A binder for this site had to cover exposed tryptophan and histidine rings while accommodating the negatively charged aspartates scattered among them. The site, formed by helices and their adjoining loops, belongs to a twin-arginine translocation signal domain-containing protein from Paracoccus.

The target sequence: MKRRDLMRLAPAALVAGAAPPAGAVGVEETPVMKLFREWQPLHQFVCTSASAGMPDEEWNPLHDRVWDIADRIFATPAQTAQDFIAKVICHTVWGEHGLPDEGQNPSLWAEARALIGGAA

The starting design, a 65-residue minibinder: MTIKEAKEKIKDELDYKNLDYDEIYDYTYDNYGDEFDYSDIEEISQYIKHKAIREVAREEKREAQ

Computed backbone of the complex, before any changes:
Amino acid sequence: MKRRDLMRLAPAALVAGAAPPAGAVGVEETPVMKLFREWQPLHQFVCTSASAGMPDEEWNPLHDRVWDIADRIFATPAQTAQDFIAKVICHTVWGEHGLPDEGQNPSLWAEARALIGGAA
Amino acid sequence: MTIKEAKEKIKDELDYKNLDYDEIYDYTYDNYGDEFDYSDIEEISQYIKHKAIREVAREEKREAQ
Repeated sequence: MKRRDLMRLAPAALVAGAAPPAGAVGVEETPVMKLFREWQPLHQFVCTSASAGMPDEEWNPLHDRVWDIADRIFATPAQTAQDFIAKVICHTVWGEHGLPDEGQNPSLWAEARALIGGAA
Repeated sequence: MTIKEAKEKIKDELDYKNLDYDEIYDYTYDNYGDEFDYSDIEEISQYIKHKAIREVAREEKREAQ
């Protein structure tokens, strides 16, 4: 059959692509990355066609939760460049949308300057 | 107006299944940017786009059946 009606991969395994069995190395993740690990699989299910069969009544609170996690990511100070990359992914949905500019979100770019400036 | 009310109102004002996210965002910002900050505009626009994705997928599934 065709057309890829197999929805797409379940949202469950994004982390495995980054580090096969060595995912245990990530137990020292920053607060931003802990939230991102929660956001990623939920977003991949809720915000794609994978959730098309779910009734709107069940979907709406899940979408609210996806965004609530994203808001926490944005509000949590980035400690590493990886944390900032996670914020970029959440704002742009892996590059599908534009990133806010300095006028729209000046604190995002202040974080970027602090991280790239190498305060360390 | 609340974000929840805005999500439905703005969705109903747009031919959202035929728009990409940036088009939805630009409309929302241009018409409601004095009322909502950037984060709220992002939230509204993502909600509408994700609603569109689900509805298009349902239509494709019915056609394939």

All structures and all gains and losses in binding were computed, and none was checked by experiment.

At the outset, the binder's third helix lay across target Trp59 and Trp67, and the first two helices added contacts of their own. Each mutant was built from, and compared with, the best design up to that point, called the reference.

The first mutant, Y47D/R58K, ranked about level with the reference and was not kept. On the third helix, binder Asp47 hydrogen-bonded to target His63 but lacked the tyrosine's contact with Trp59. Binder Lys58 preserved the salt bridge to target Asp56 without arginine's hydrogen bonds to the Ala52 and Met54 backbone. Salt bridges from binder Lys7 and Lys51 also lapsed, so the contacts did not readily explain the tie.

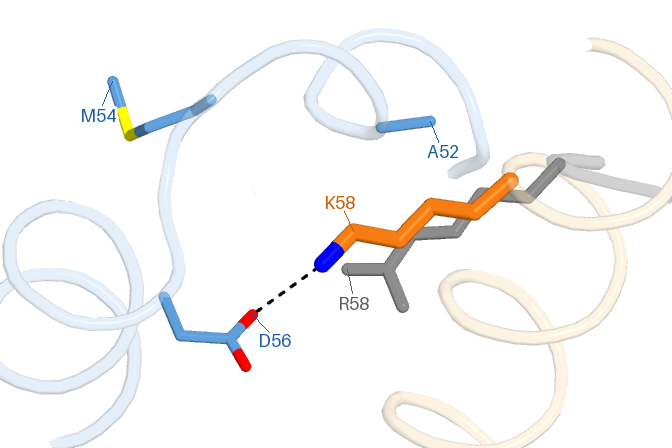
R58K beside target Ala52, Met54 and Asp56, with the old side chain gray, the new one orange and target residues blue. Each close-up shows one of several predicted models, with close polar atoms joined by dashes; the text goes by what most predictions agree on, which may be fewer bonds.

E23D/Q46E was predicted to bind better and became the reference. Binder position 23, on the second helix, had no lasting contact in either form. On the third, Glu46 stayed against target Trp67 and added a hydrogen bond to His97. A carboxylate is a strong acceptor for histidine, making Q46E the likelier contributor, although neither swap was tested alone.

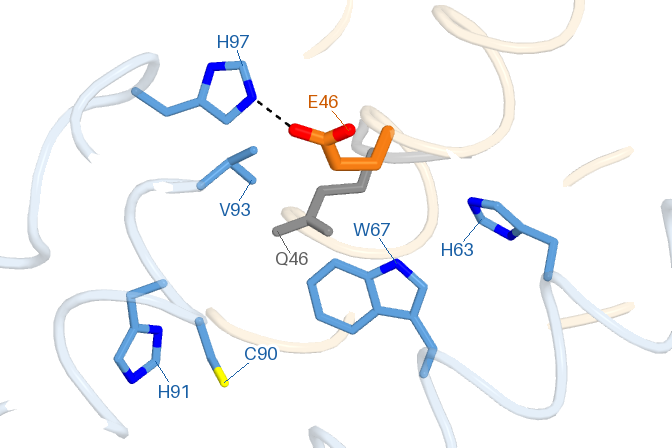
Q46E among target His63, Trp67, His91 and His97.

Y47F brought a predicted gain and was carried forward. The binder's ring rested on target Trp59 and His63 with or without its hydroxyl. Possibly phenylalanine avoided the cost of partly burying a polar group that had no partner.

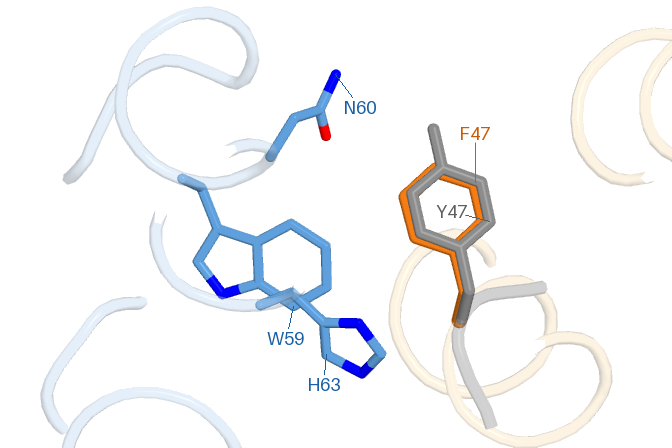
Y47F with target Trp59, Asn60 and His63.

With H50V, computed binding went down steeply. Binder His50, on the third helix, had lain against target Cys47 and Trp59, and the mutant could not be placed reliably on the target. A short, branched valine presumably could not fill the ring's place.

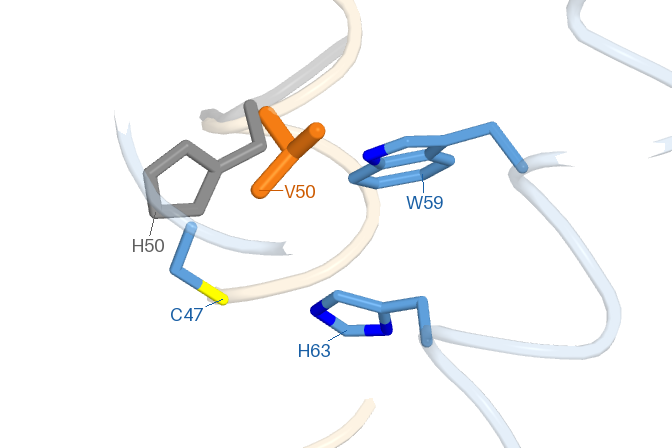
H50V overlaid on the reference pose, near target Cys47, Trp59 and His63.

E42D/V56L ranked far worse. Binder Glu42, early in the third helix, had touched target Trp67 and hydrogen-bonded to His91, whereas Asp42 reached only the tryptophan. Binder position 56 made no regular contact either way, which suggested, without proving, that the shorter acid was responsible.

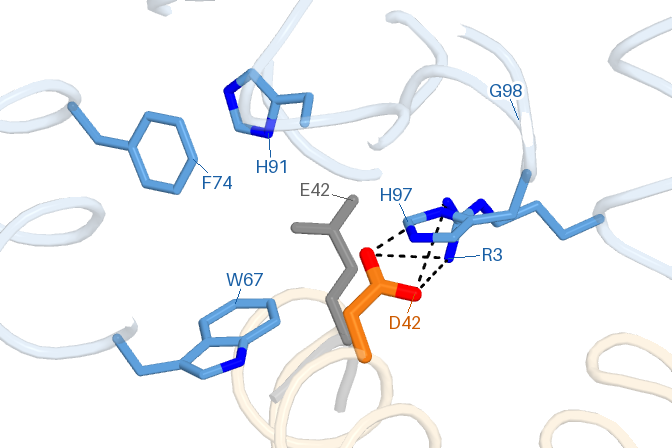
E42D with target Trp67, Phe74 and His91.

R54M produced a large predicted loss. Binder Arg54, late in the third helix, had paired with target Asp56, leaned on Trp59 and donated hydrogen bonds to the backbone of Ser51 and Met54. Methionine offers neither the charge nor the donors, which probably explained why no dependable binding mode emerged.

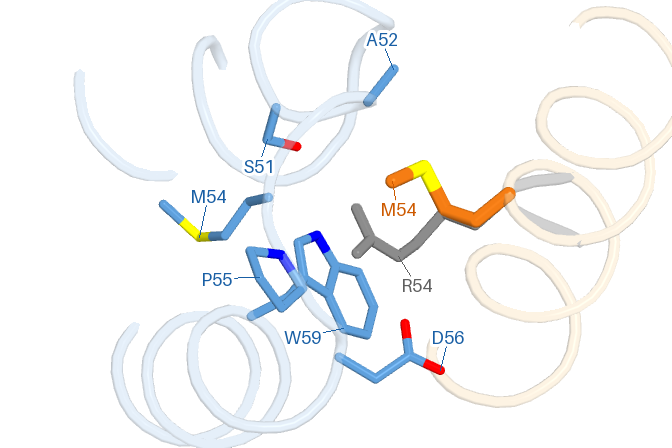
R54M overlaid on the reference pose, near target Ser51, Met54, Asp56 and Trp59.

Y38M was predicted to bind worse. At the start of the third helix, binder Tyr38 had covered target Pro100 and Gln104 and hydrogen-bonded to the Gly98 backbone. Methionine retained only Gln104, and binder Glu42 no longer nestled against target His91. Either the missing bond or this neighbouring disturbance may have mattered.

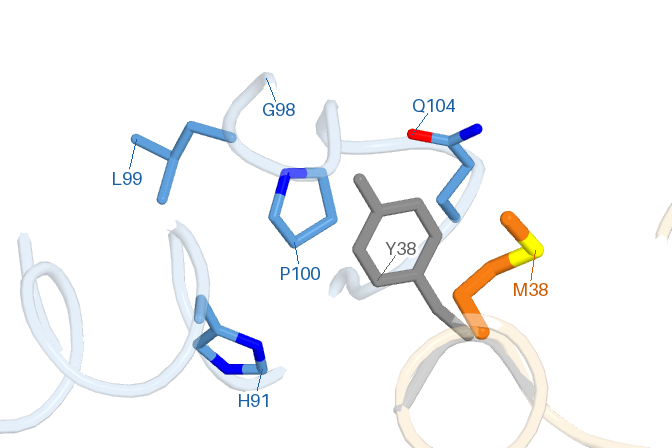
Y38M beside target His91, Gly98, Pro100 and Gln104.

I3K ranked better and was adopted. Binder Ile3, on the first helix, had no consistent partner, whereas lysine formed a salt bridge with target Asp71. A positive charge plausibly helped where binder Asp40 and Glu43 crowded that same acid. The bond from binder Tyr38 to target Gly98 disappeared in this new reference.

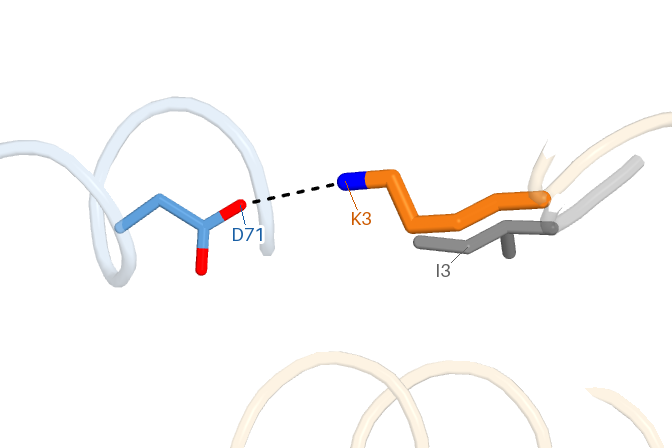
I3K with target Asp71.

H50M/R54M was predicted to be very harmful, and its position on the target could not be modelled with confidence. The swaps removed both the binder's ring against target Cys47 and Trp59 and its guanidinium at Asp56. Since R54M alone had been very costly, the result said little about methionine at position 50.

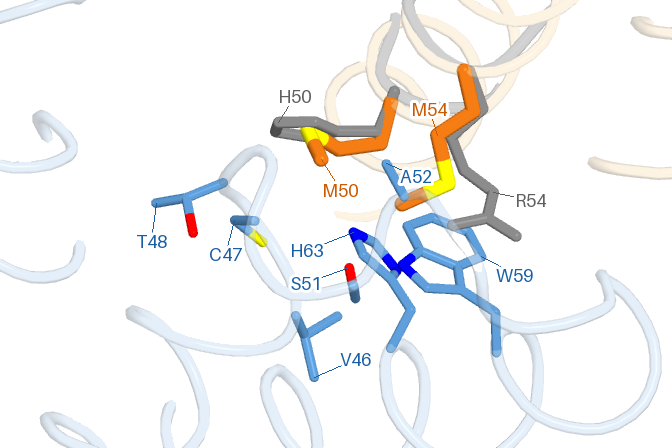
H50M/R54M overlaid on the reference pose, near target Cys47, Ser51 and Trp59.

For S39Y, computed binding fell sharply. Like the serine, binder Tyr39 touched target Phe74, and it added a hydrogen bond to Asn105. One helical turn away, however, binder Glu42 lost its hold on target His91. The bulky ring may have bought a new contact at the expense of a more valuable one.

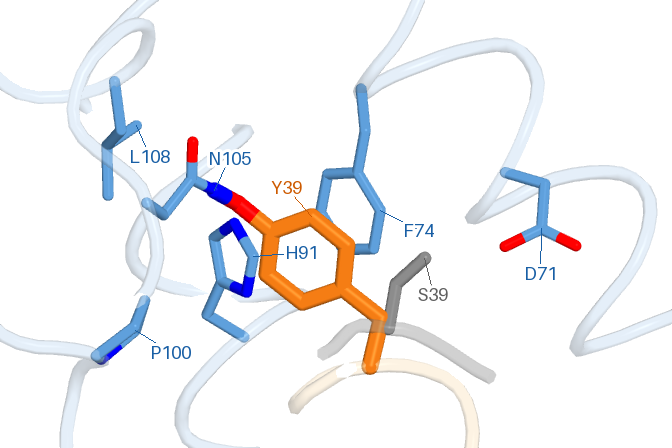
S39Y among target Phe74, His91 and Asn105.

Y38F/E43R ranked far below the reference. Binder Phe38 kept the contacts with target Pro100 and Gln104, while Arg43 remained on target Trp67 and turned a repulsion with Asp71 into a salt bridge. Yet binder Lys3 lost its own bridge to that aspartate, and Ser39 left target Phe74. Arginine may simply have displaced an existing partner, although the loss could not be assigned to either swap.

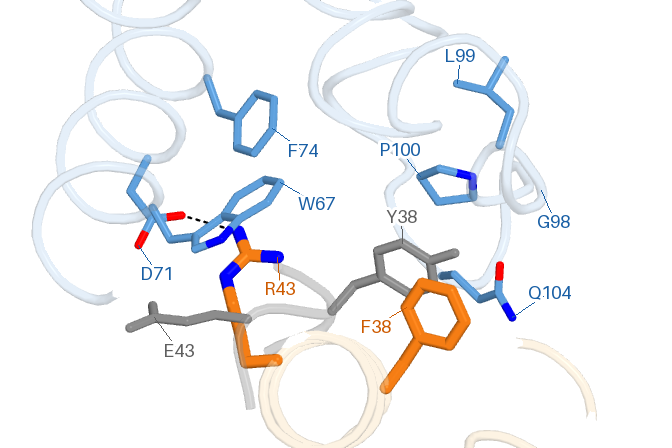
Y38F/E43R with target Trp67, Asp71, Pro100 and Gln104.

E42M/E46R gave a predicted loss. Binder Met42 lay against target Trp67 and Phe74 but gave up His91. Binder Arg46 hydrogen-bonded to the backbone of target His91, where glutamate had bonded to His97, and the bridge from binder Lys3 to target Asp71 broke. Removing both carboxylates from this histidine-rich patch was a plausible cause.

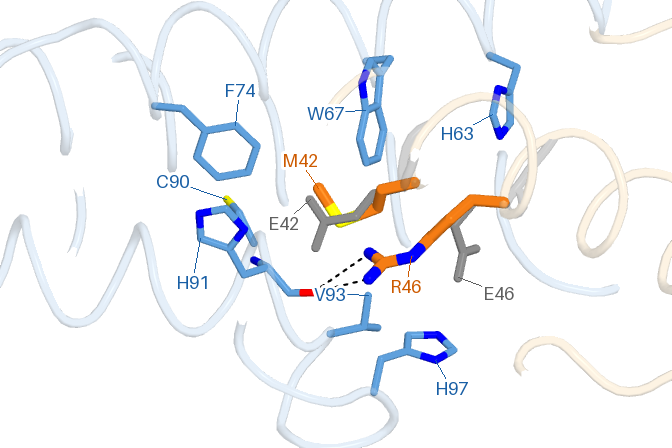
E42M/E46R among target Trp67, Phe74, His91 and His97.

K7H was predicted to bind much worse. Binder Lys7 had tied the first helix to target Asp64 through a salt bridge. Histidine, shorter and mostly neutral, found no stable partner, and binder Lys3 also parted from target Asp71. The helix appeared to have lost its electrostatic attachment.

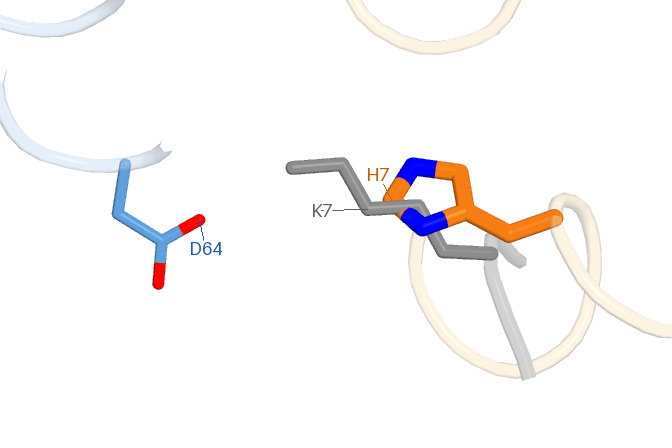
K7H with target Asp64.

R58L led to a large predicted loss. Near the end of the third helix, binder Arg58 had formed a salt bridge with target Asp56, whereas leucine only grazed Ala52. Together with the tolerance of lysine in the first mutant, this pointed to positive charge as the useful feature.

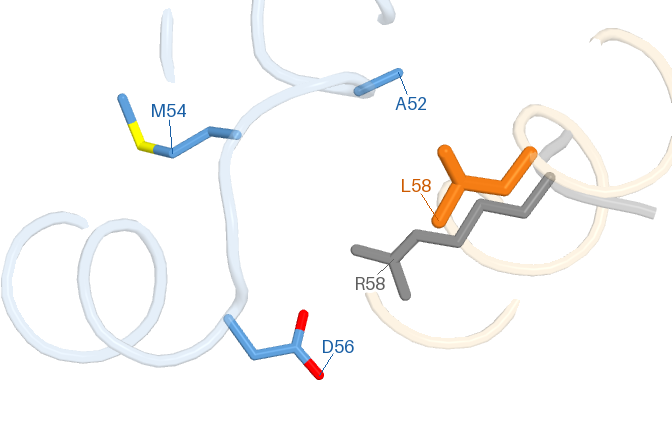
R58L beside target Ala52, Met54 and Asp56.

Y38S was predicted to be harmless but no advance, so tyrosine stayed. Binder Ser38 kept target Gln104 and lost Pro100, while binder Glu46 gained a contact with target Val93. The ring therefore seemed dispensable in this reference, and its absence alone was unlikely to explain the earlier methionine result.

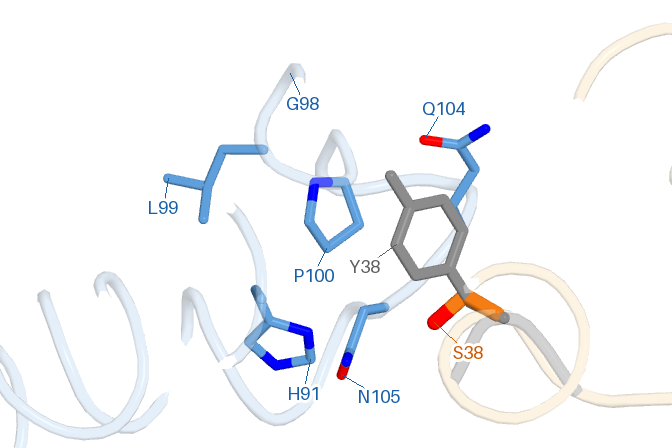
Y38S beside target Pro100 and Gln104.

E46F sent computed binding far down. Binder Phe46 met target Trp67, Val93 and His97, but could not reproduce glutamate's hydrogen bond to His97. Polar pairing apparently counted for more here than added hydrophobic surface.

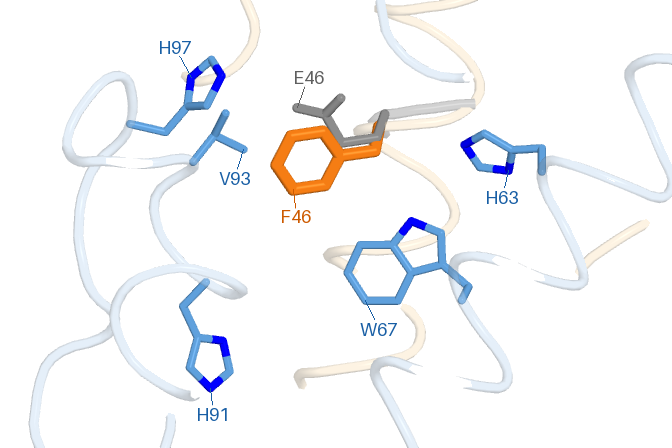
E46F among target Trp67, Val93 and His97.

A6I/Y25F was predicted to be helpful and was kept. Binder position 6, on the first helix, had no persistent target contact before or after, and position 25, on the second, lost a faint one with target Gln104. Elsewhere, binder Glu46 exchanged its hydrogen bond to target His97 for bonds to His43 and His63 and came against Cys47, while binder Lys3 lost its salt bridge. The benefit may have come indirectly from altered helix packing, and neither swap could be credited separately.

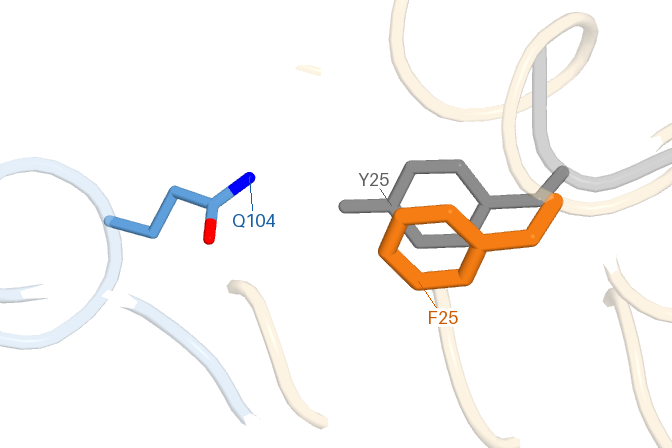
Y25F with target Gln104.

This mutant was the best overall. It carried I3K/A6I/E23D/Y25F/Q46E/Y47F, ranked far better than the starting design and had a confidently predicted interface.

Its sequence: MTKKEIKEKIKDELDYKNLDYDDIFDYTYDNYGDEFDYSDIEEISEFIKHKAIREVAREEKREAQ

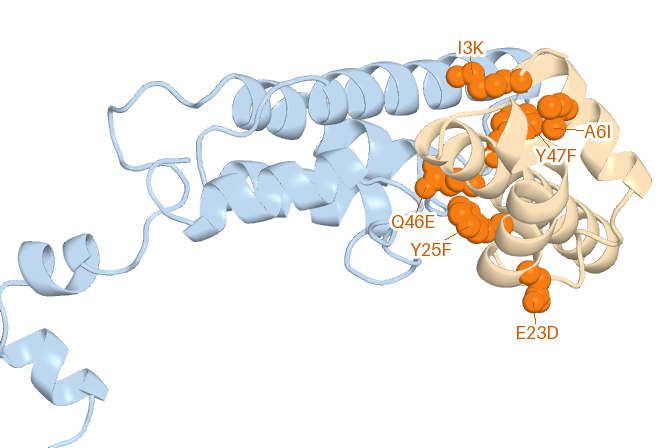
The final complex, with the target pale blue, the binder pale orange and side chains that differ from the start as orange spheres.

Overall, the predictions favored a binder whose third helix covered the target's tryptophans while pairing with the polar groups around them. At target Trp59, this meant rings at binder Phe47 and His50, together with Arg54, which also engaged the target's loop backbone and Asp56. Around target Trp67, it meant glutamates at binder positions 42 and 46, long enough to hydrogen-bond to the nearby histidines. Positive side chains were favored at binder positions 7 and 58, opposite target Asp64 and Asp56 respectively, and at position 3, although its bridge to target Asp71 did not persist. Binder position 38 accepted tyrosine or serine better than methionine. The predictions argued against a bulky ring at binder position 39, valine at 50, and hydrophobic replacements for the charged side chains at 46, 54 and 58.